Recognition of the scorpion toxin Css9 by a helical minibinder

A protein surface that sets exposed aromatic and aliphatic side chains beside positive charges poses a double problem: a partner must cover the nonpolar groups while leaving the charged ones water or polar company. Beta-neurotoxin Css9, from a scorpion of the family Buthidae, presents such a site to an 84-residue minibinder. All structures and binding effects here are computed, and none has been measured.

Target sequence: MKLLMLIVALMIIGVQSKDGYPMDHKGCKISCVINNKYCETECVTVLKGKKGYCYFWKLACYCEGLPNWAKVWDRATNKCRA

Starting binder: QNVSPKELGALIEKIINSDDDDEDEELKKRIMSLIYSQLPSPEAVRRFLEAVRSRRVWLFLLSFFKQTPDGGEKIEVIEKFLNQ

Structure prediction before any mutation:
Amino acid sequence: MKLLMLIVALMIIGVQSKDGYPMDHKGCKISCVINNKYCETECVTVLKGKKGYCYFWKLACYCEGLPNWAKVWDRATNKCRA
Amino acid sequence: QNVSPKELGALIEKIINSDDDDEDEELKKRIMSLIYSQLPSPEAVRRFLEAVRSRRVWLFLLSFFKQTPDGGEKIEVIEKFLNQ
């Protein structure tokens, strides 16, 4: 019983990741066109995510595997002033 | 069903600005279908860019065609318009 609870707790800690649009200082999605390398740098190097690329449908960077502390754009709390 | 150039441009603007990913899937399919049917050649692309003078729409199409294996000449047309 205690070992199983410890294993479950460790697995919960290890599954802390999220996907989303990183934000600039204004709370807007980070714009891009075709520059996947730029978005990878923002997502992986700056935000410590697993990968990033330019999502052309939105002309914005998209990150995968971000740590829970990384802020991602959210429609409900959107503060972007385009 | 085909639409006017301005209507296709508006659909492209709409998906770029949309906040609803689930609703976007039907719109993406429609936009892809319209691009394939209405922009099959570099000349069709050129006429479209002349009719729809939106830099965001042009950049969207550049990204789209760069991801397709047969986009080469279409890409060159768009790059010329972007560099005017």

In the starting model, binder helices 1, 2 and 4 surround toxin W57, and helix 4 also covers toxin V33, I34 and F56. The binder's acidic loop after helix 1 lies by toxin K58, W73 and R75. Each variant is made from the best design so far, the incumbent, and compared with it. Residues belong to the binder unless marked as the toxin's.

Variant 1. L59→D, in helix 4, is predicted to bind worse. The leucine rests against toxin V33, whereas the aspartate variant cannot be placed reliably on the target. A carboxylate is probably a poor neighbour for valine, which offers nothing in return for the water it displaces.

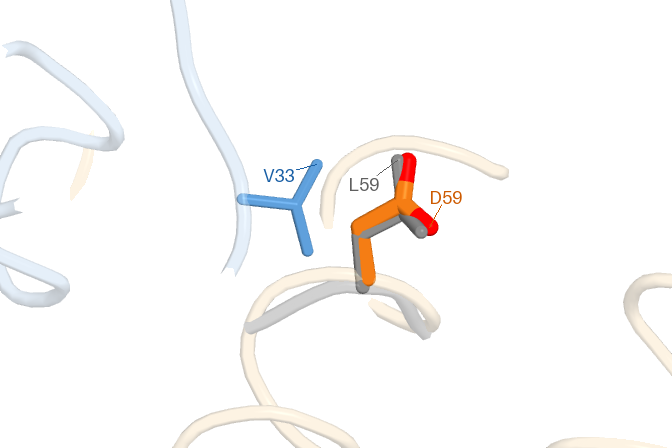
L59→D beside toxin V33, with the variant laid onto the earlier pose, the old side chain gray, the new one orange and the toxin's residues blue. Dashes in these pictures mark polar contacts in a single prediction; the text counts only contacts that most of the models share.

Variant 2. I15→F, in helix 1, comes out behind in the prediction. The isoleucine lies against toxin W57 while its backbone hydrogen-bonds to toxin K58. Phenylalanine leaves the binding geometry uncertain, suggesting that its larger, rigid ring does not fit beside the indole.

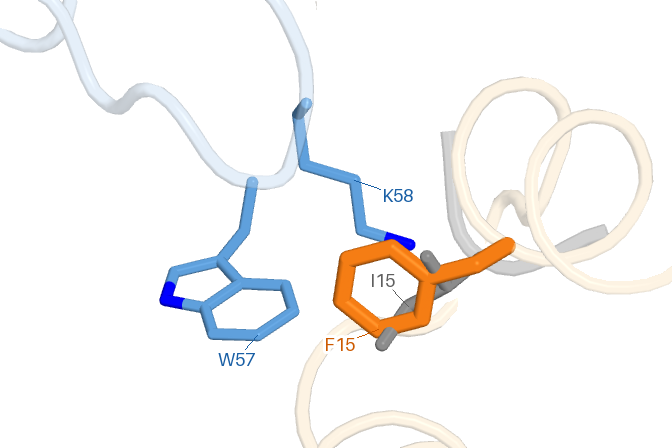
I15→F with toxin W57 and K58.

Variant 3. K66→Y, in helix 4, is predicted to bind far better and becomes the incumbent. Both side chains meet toxin I34, but tyrosine offers a broad, uncharged face that plausibly covers it better. Nearby, L62 gains contact with toxin I34, and Q67 exchanges packing against toxin F56 for a hydrogen bond to the backbone of toxin C54. These adjustments may contribute too.

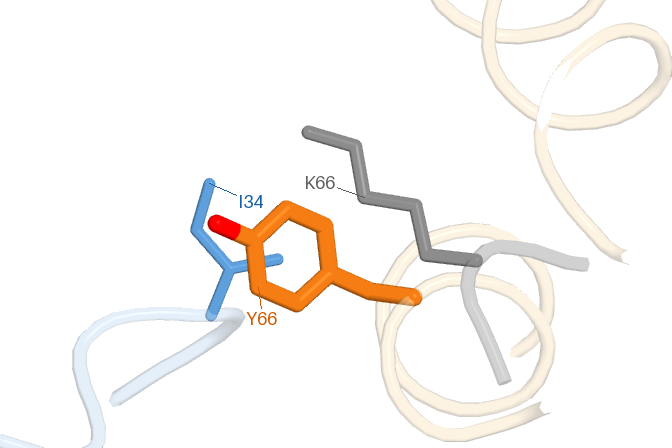
K66→Y with toxin I34.

Variant 4. I15→F, now made in the presence of Y66, falls far behind in the prediction. Where isoleucine had contacts with toxin W57 and K58, there is again no dependable arrangement. The improvement on helix 4 evidently does not rescue a ring at this position.

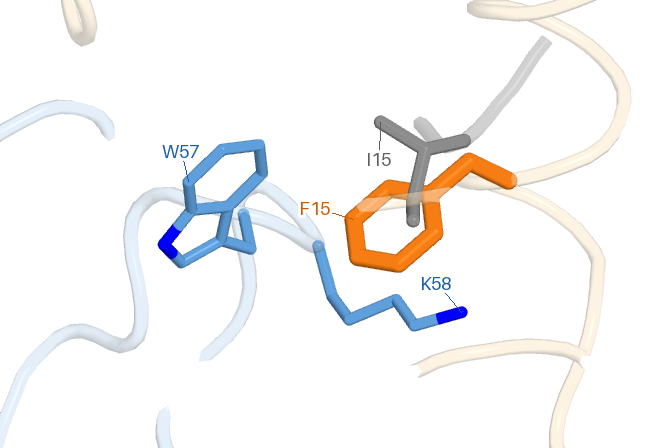
I15→F in the Y66 design, with toxin W57 and K58.

Variant 5. R56→F, in helix 4, is predicted to be harmful. Arginine and phenylalanine alike only graze toxin L59, so the added nonpolar surface finds no substantial partner. The contacts do not explain the loss.

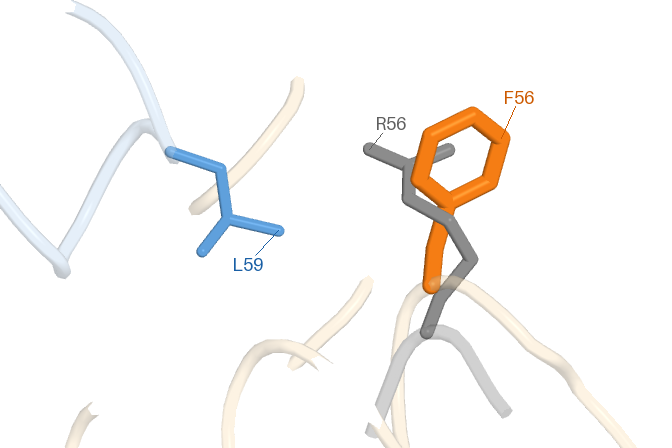
R56→F with toxin L59.

Variant 6. D21→K, in the acidic loop, leaves predicted binding about the same and is not kept. The aspartate has no steady partner in the incumbent, and lysine merely brushes toxin Y55 and Y62. Elsewhere, I16 gains packing with toxin K58 and D19 a salt bridge to toxin R75, while L62 leaves toxin I34 and Q67 loses its hydrogen bond. The gains and losses may cancel.

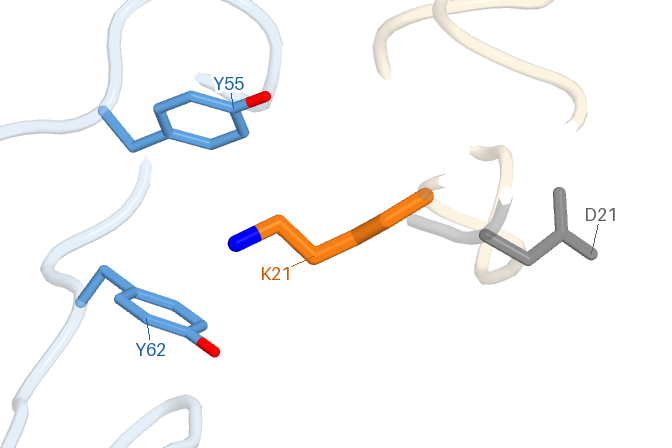
D21→K with toxin Y55 and Y62, the old binder laid onto the new pose.

Variant 7. With D19→S, in the same loop, the design is predicted to bind worse. Aspartate lies against toxin W73 and R75, whereas serine offers only a hydrogen bond to that arginine. On helix 4, L62, S63 and Q67 lose contacts with toxin I34, F56 and C54, respectively. A small neutral hydroxyl seems an inadequate replacement for a carboxylate near a positive charge.

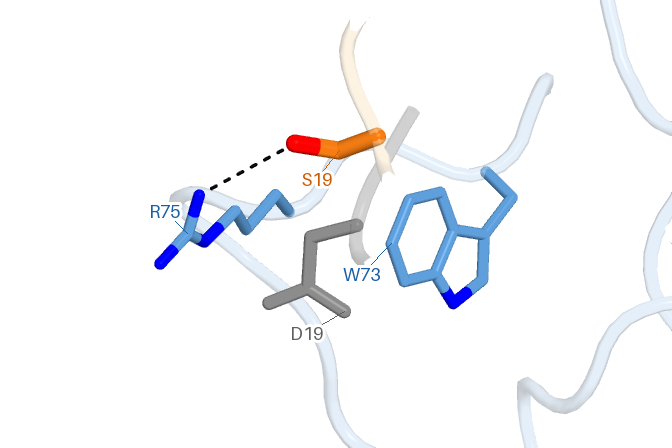
D19→S with toxin W73 and R75.

Variant 8. K28→R, in helix 2, is predicted to be harmless but no improvement, so the incumbent stays. Arginine preserves lysine's packing against toxin W57 but not its hydrogen bond to toxin Y55, and D21 gains a salt bridge to toxin K58. That hydrogen bond appears dispensable, or at least replaceable.

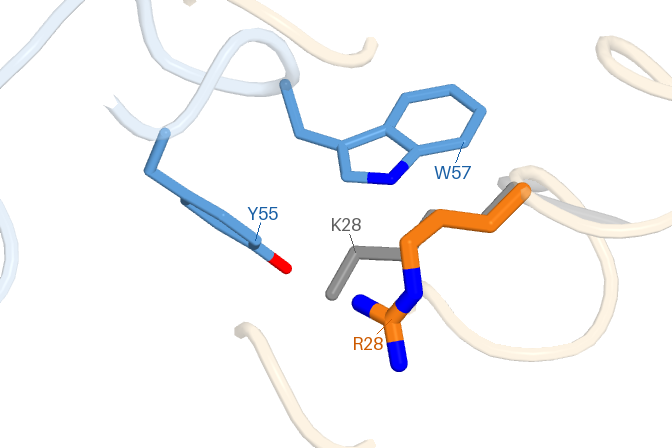
K28→R with toxin Y55 and W57.

Variant 9. K28→Y comes out far behind in the prediction. Like arginine, tyrosine keeps contact with toxin W57, drops the bond to toxin Y55 and lets D21 pair with toxin K58. Q67 also loses its hydrogen bond, but that happened without a net penalty in variant 6. The contacts thus explain little, though the position may need a flexible, positive side chain beside the electron-rich indole.

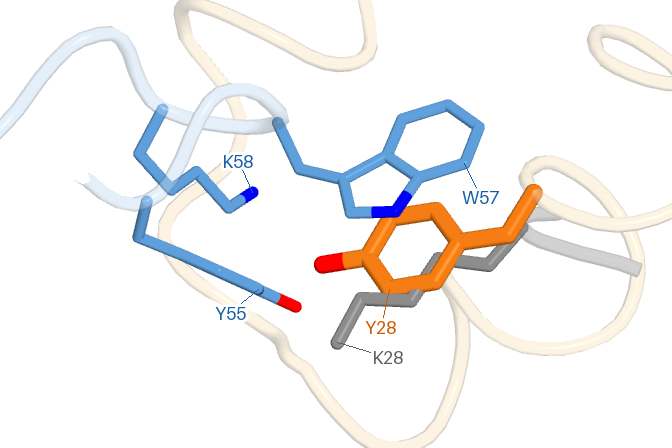
K28→Y with toxin Y55, W57 and K58.

Variant 10. F60→Y, in helix 4, is predicted to be very harmful. Phenylalanine nestles against toxin F56 and W57, and with tyrosine the model finds no trustworthy complex. Since the only addition is a hydroxyl, the likely cause is crowding or the burial of a polar group without a partner.

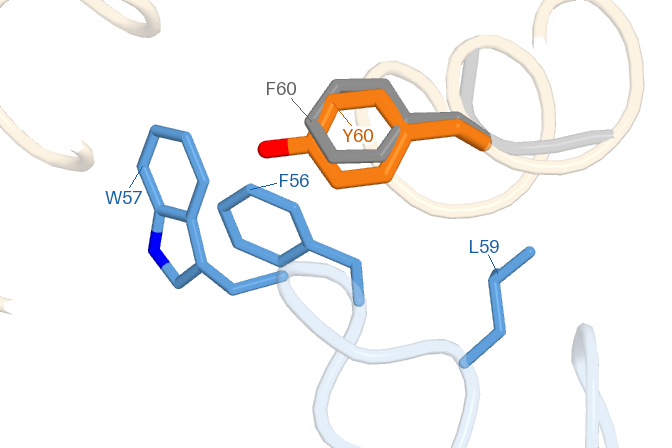
F60→Y laid onto the earlier pose, with toxin F56, W57 and L59.

Variant 11. D19→W, in the acidic loop, is predicted to bind far worse. The fit of aspartate against toxin W73 and R75 gives way to an uncertain placement of the binder. Both a smaller and a much larger neutral residue have now fared poorly here, which points to a role for the charge, with bulk perhaps adding to the cost.

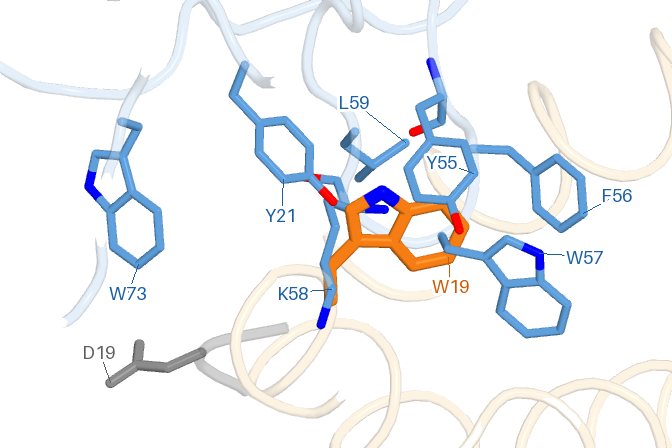
D19→W laid onto the earlier pose, with toxin residues including Y21, W57, K58 and W73.

Variant 12. The prediction puts D24→V, in helix 2, behind the incumbent. A salt bridge to toxin K58 is replaced by a glancing contact with toxin Y55. The I16 backbone gains a hydrogen bond to toxin K58, while L62 leaves toxin I34 and Q67 shifts from toxin C54 to toxin F56. Loss of the charge pair is the simplest interpretation.

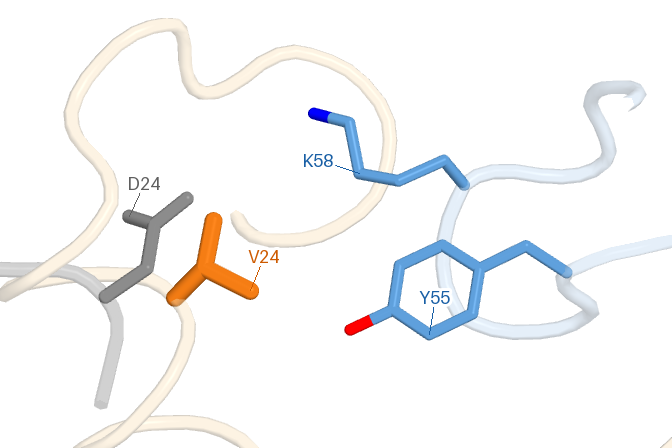
D24→V with toxin Y55 and K58.

Variant 13. L59→V, in helix 4, is predicted to bind much worse. Valine still meets toxin V33 and adds toxin L59, but L62 loses toxin I34, S63 loses toxin F56, and Q67 trades its hydrogen bond for contact with that ring. The shorter, beta-branched side chain may change how the helix sits. Together with variant 1, this suggests that shape matters here as well as nonpolar character.

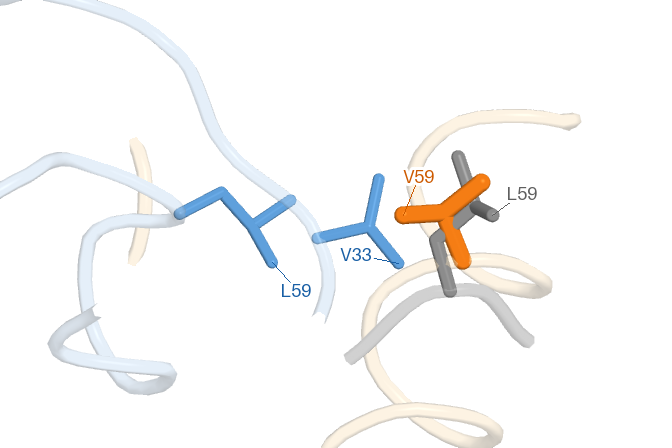
Binder L59→V with toxin V33 and toxin L59.

Variant 14. D20→P, in the acidic loop, comes out behind in the prediction. Aspartate only skims toxin K58, whereas proline settles against toxin Y21 and W73. However, D19 loses toxin W73 while gaining a salt bridge to toxin R75, and D21 approaches the like charge of toxin D74. Proline's constrained backbone may reshape the loop at a cost that outweighs the new packing.

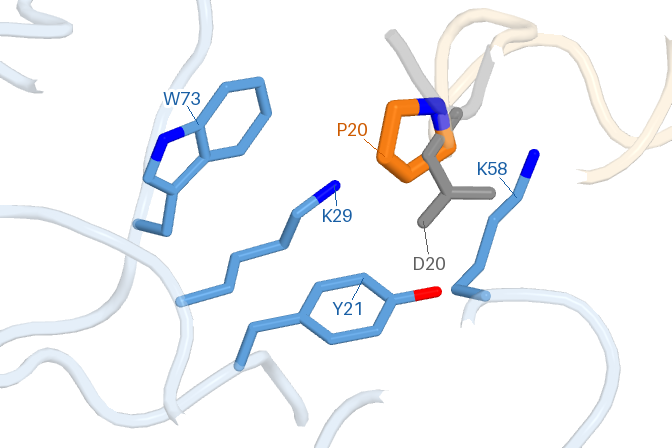
D20→P with toxin Y21, K29, K58 and W73.

Variant 15. S63→E, in helix 4, is predicted to be strongly harmful. Serine fits against toxin V33 and F56 and hydrogen-bonds to the backbone of that valine; glutamate instead contacts toxin C54. Binder L59 moves from toxin V33 to toxin L59, Y66 loses toxin I34, and Q67 gives up its hydrogen bond for contact with toxin F56. A longer, charged side chain seems to dislodge the helix from its nonpolar seat.

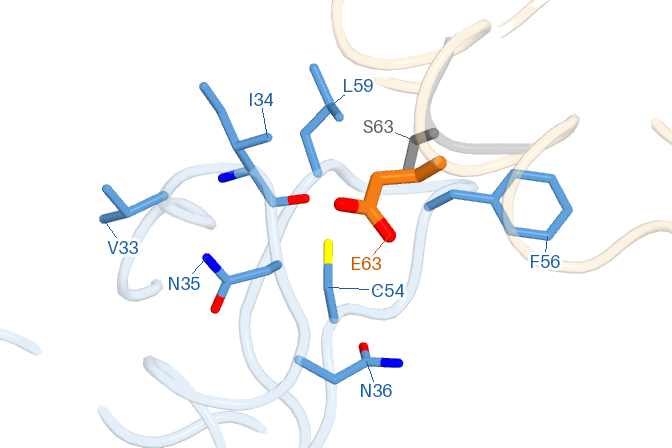
S63→E with toxin residues including V33, I34, C54 and F56.

Variant 16. I16→V, in helix 1, comes out ahead in the prediction and joins Y66 in the new incumbent. Isoleucine makes only marginal contact with toxin W57, K58 and L59, while valine rests properly against toxin L59. Removing one carbon may allow a closer fit without sacrificing nonpolar character.

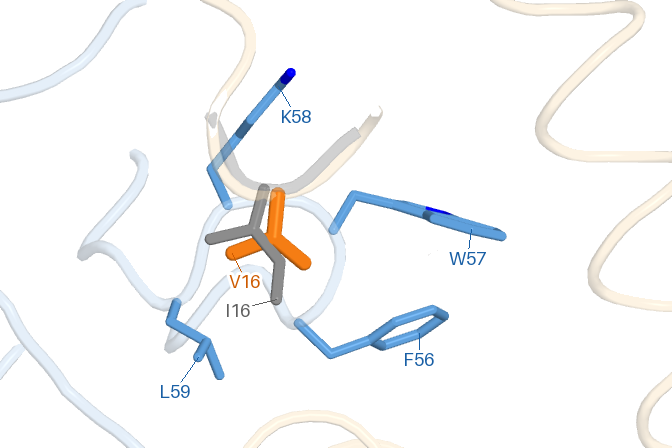
I16→V with toxin F56, W57, K58 and L59.

Variant 17. F81→I, in helix 5, is predicted to be neutral and is not carried forward. Neither residue has lasting contact with the toxin, consistent with a position outside the interface.

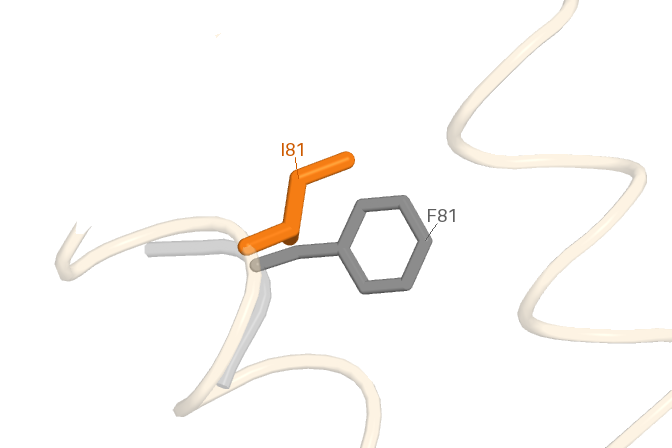
F81→I, with no toxin residue close enough to be drawn.

Variant 18. Q67→N, in helix 4, comes out about level in the prediction, and glutamine stays. The shorter amide gives up the hydrogen bond to the backbone of toxin C54 and lies against toxin F56. Either arrangement appears to serve, so this bond is unlikely to be the main source of the gain in variant 3.

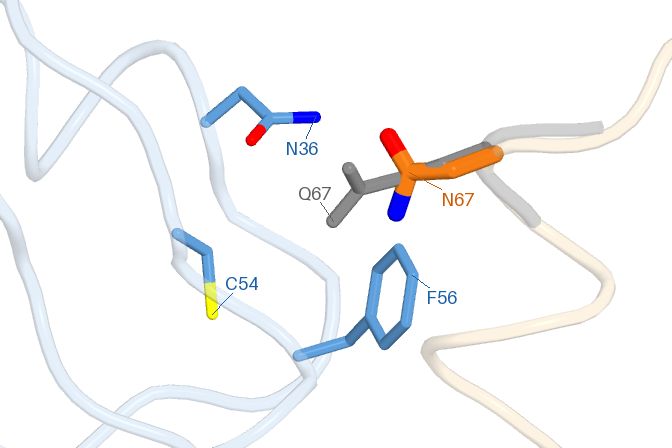
Q67→N with toxin N36, C54 and F56.

Variant 19. With S63→F, in helix 4, predicted binding is far worse. The ring reaches toxin V33, I34, C54, F56 and L59, but serine's hydrogen bond to the toxin backbone disappears and L62 loses contact with toxin V33. As with glutamate, the inference is that this space suits a small hydrogen-bonding residue, and wider contact does not compensate for its loss.

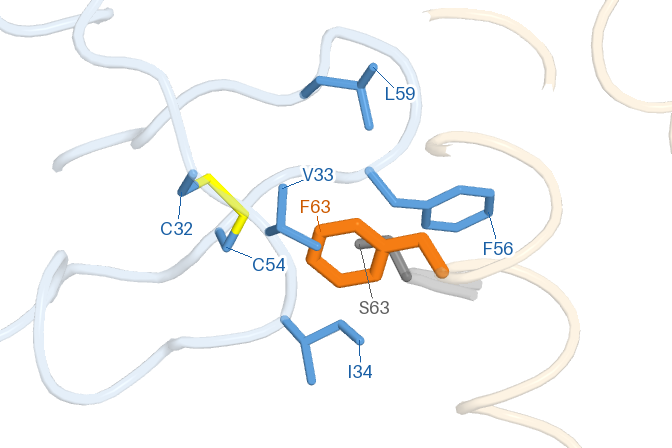
S63→F with toxin C32, V33, I34, C54, F56 and L59.

The best design overall is variant 16, carrying I16→V + K66→Y. It is predicted to bind far better than the starting binder, and its interface is modelled with confidence.

Final binder: QNVSPKELGALIEKIVNSDDDDEDEELKKRIMSLIYSQLPSPEAVRRFLEAVRSRRVWLFLLSFFYQTPDGGEKIEVIEKFLNQ

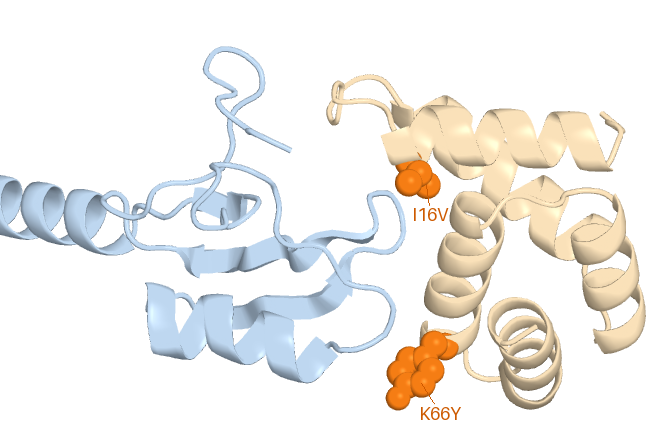
The final complex, with the toxin pale blue, the binder pale orange and the side chains from I16→V + K66→Y as orange spheres.

The predictions favor a closely fitted nonpolar cradle for toxin F56 and W57, built from I15, I31, M32, F60 and F64, with lysine or arginine at position 28. Toxin V33 and I34 are best covered by L59, L62 and Y66, around a small S63 that hydrogen-bonds to the toxin backbone. Valine at position 16 suits toxin L59.

Near toxin K58 and R75, the predictions favor keeping aspartate at positions 19, 20 and 24. In the final model, D20 pairs with toxin R75, and toxin K58 is held by backbone hydrogen bonds from I15 and S18 and by a salt bridge from D21, which takes over from D24. Positions 21, 67 and 81 tolerate the substitutions tried. The changes to avoid are aromatic rings at 15, 19, 28, 56 or 63, negative charge at 59 or 63, valine at 59, a hydroxyl on F60 and proline at 20. For this target, a well-matched side chain is expected to do more than one that simply touches more of the surface.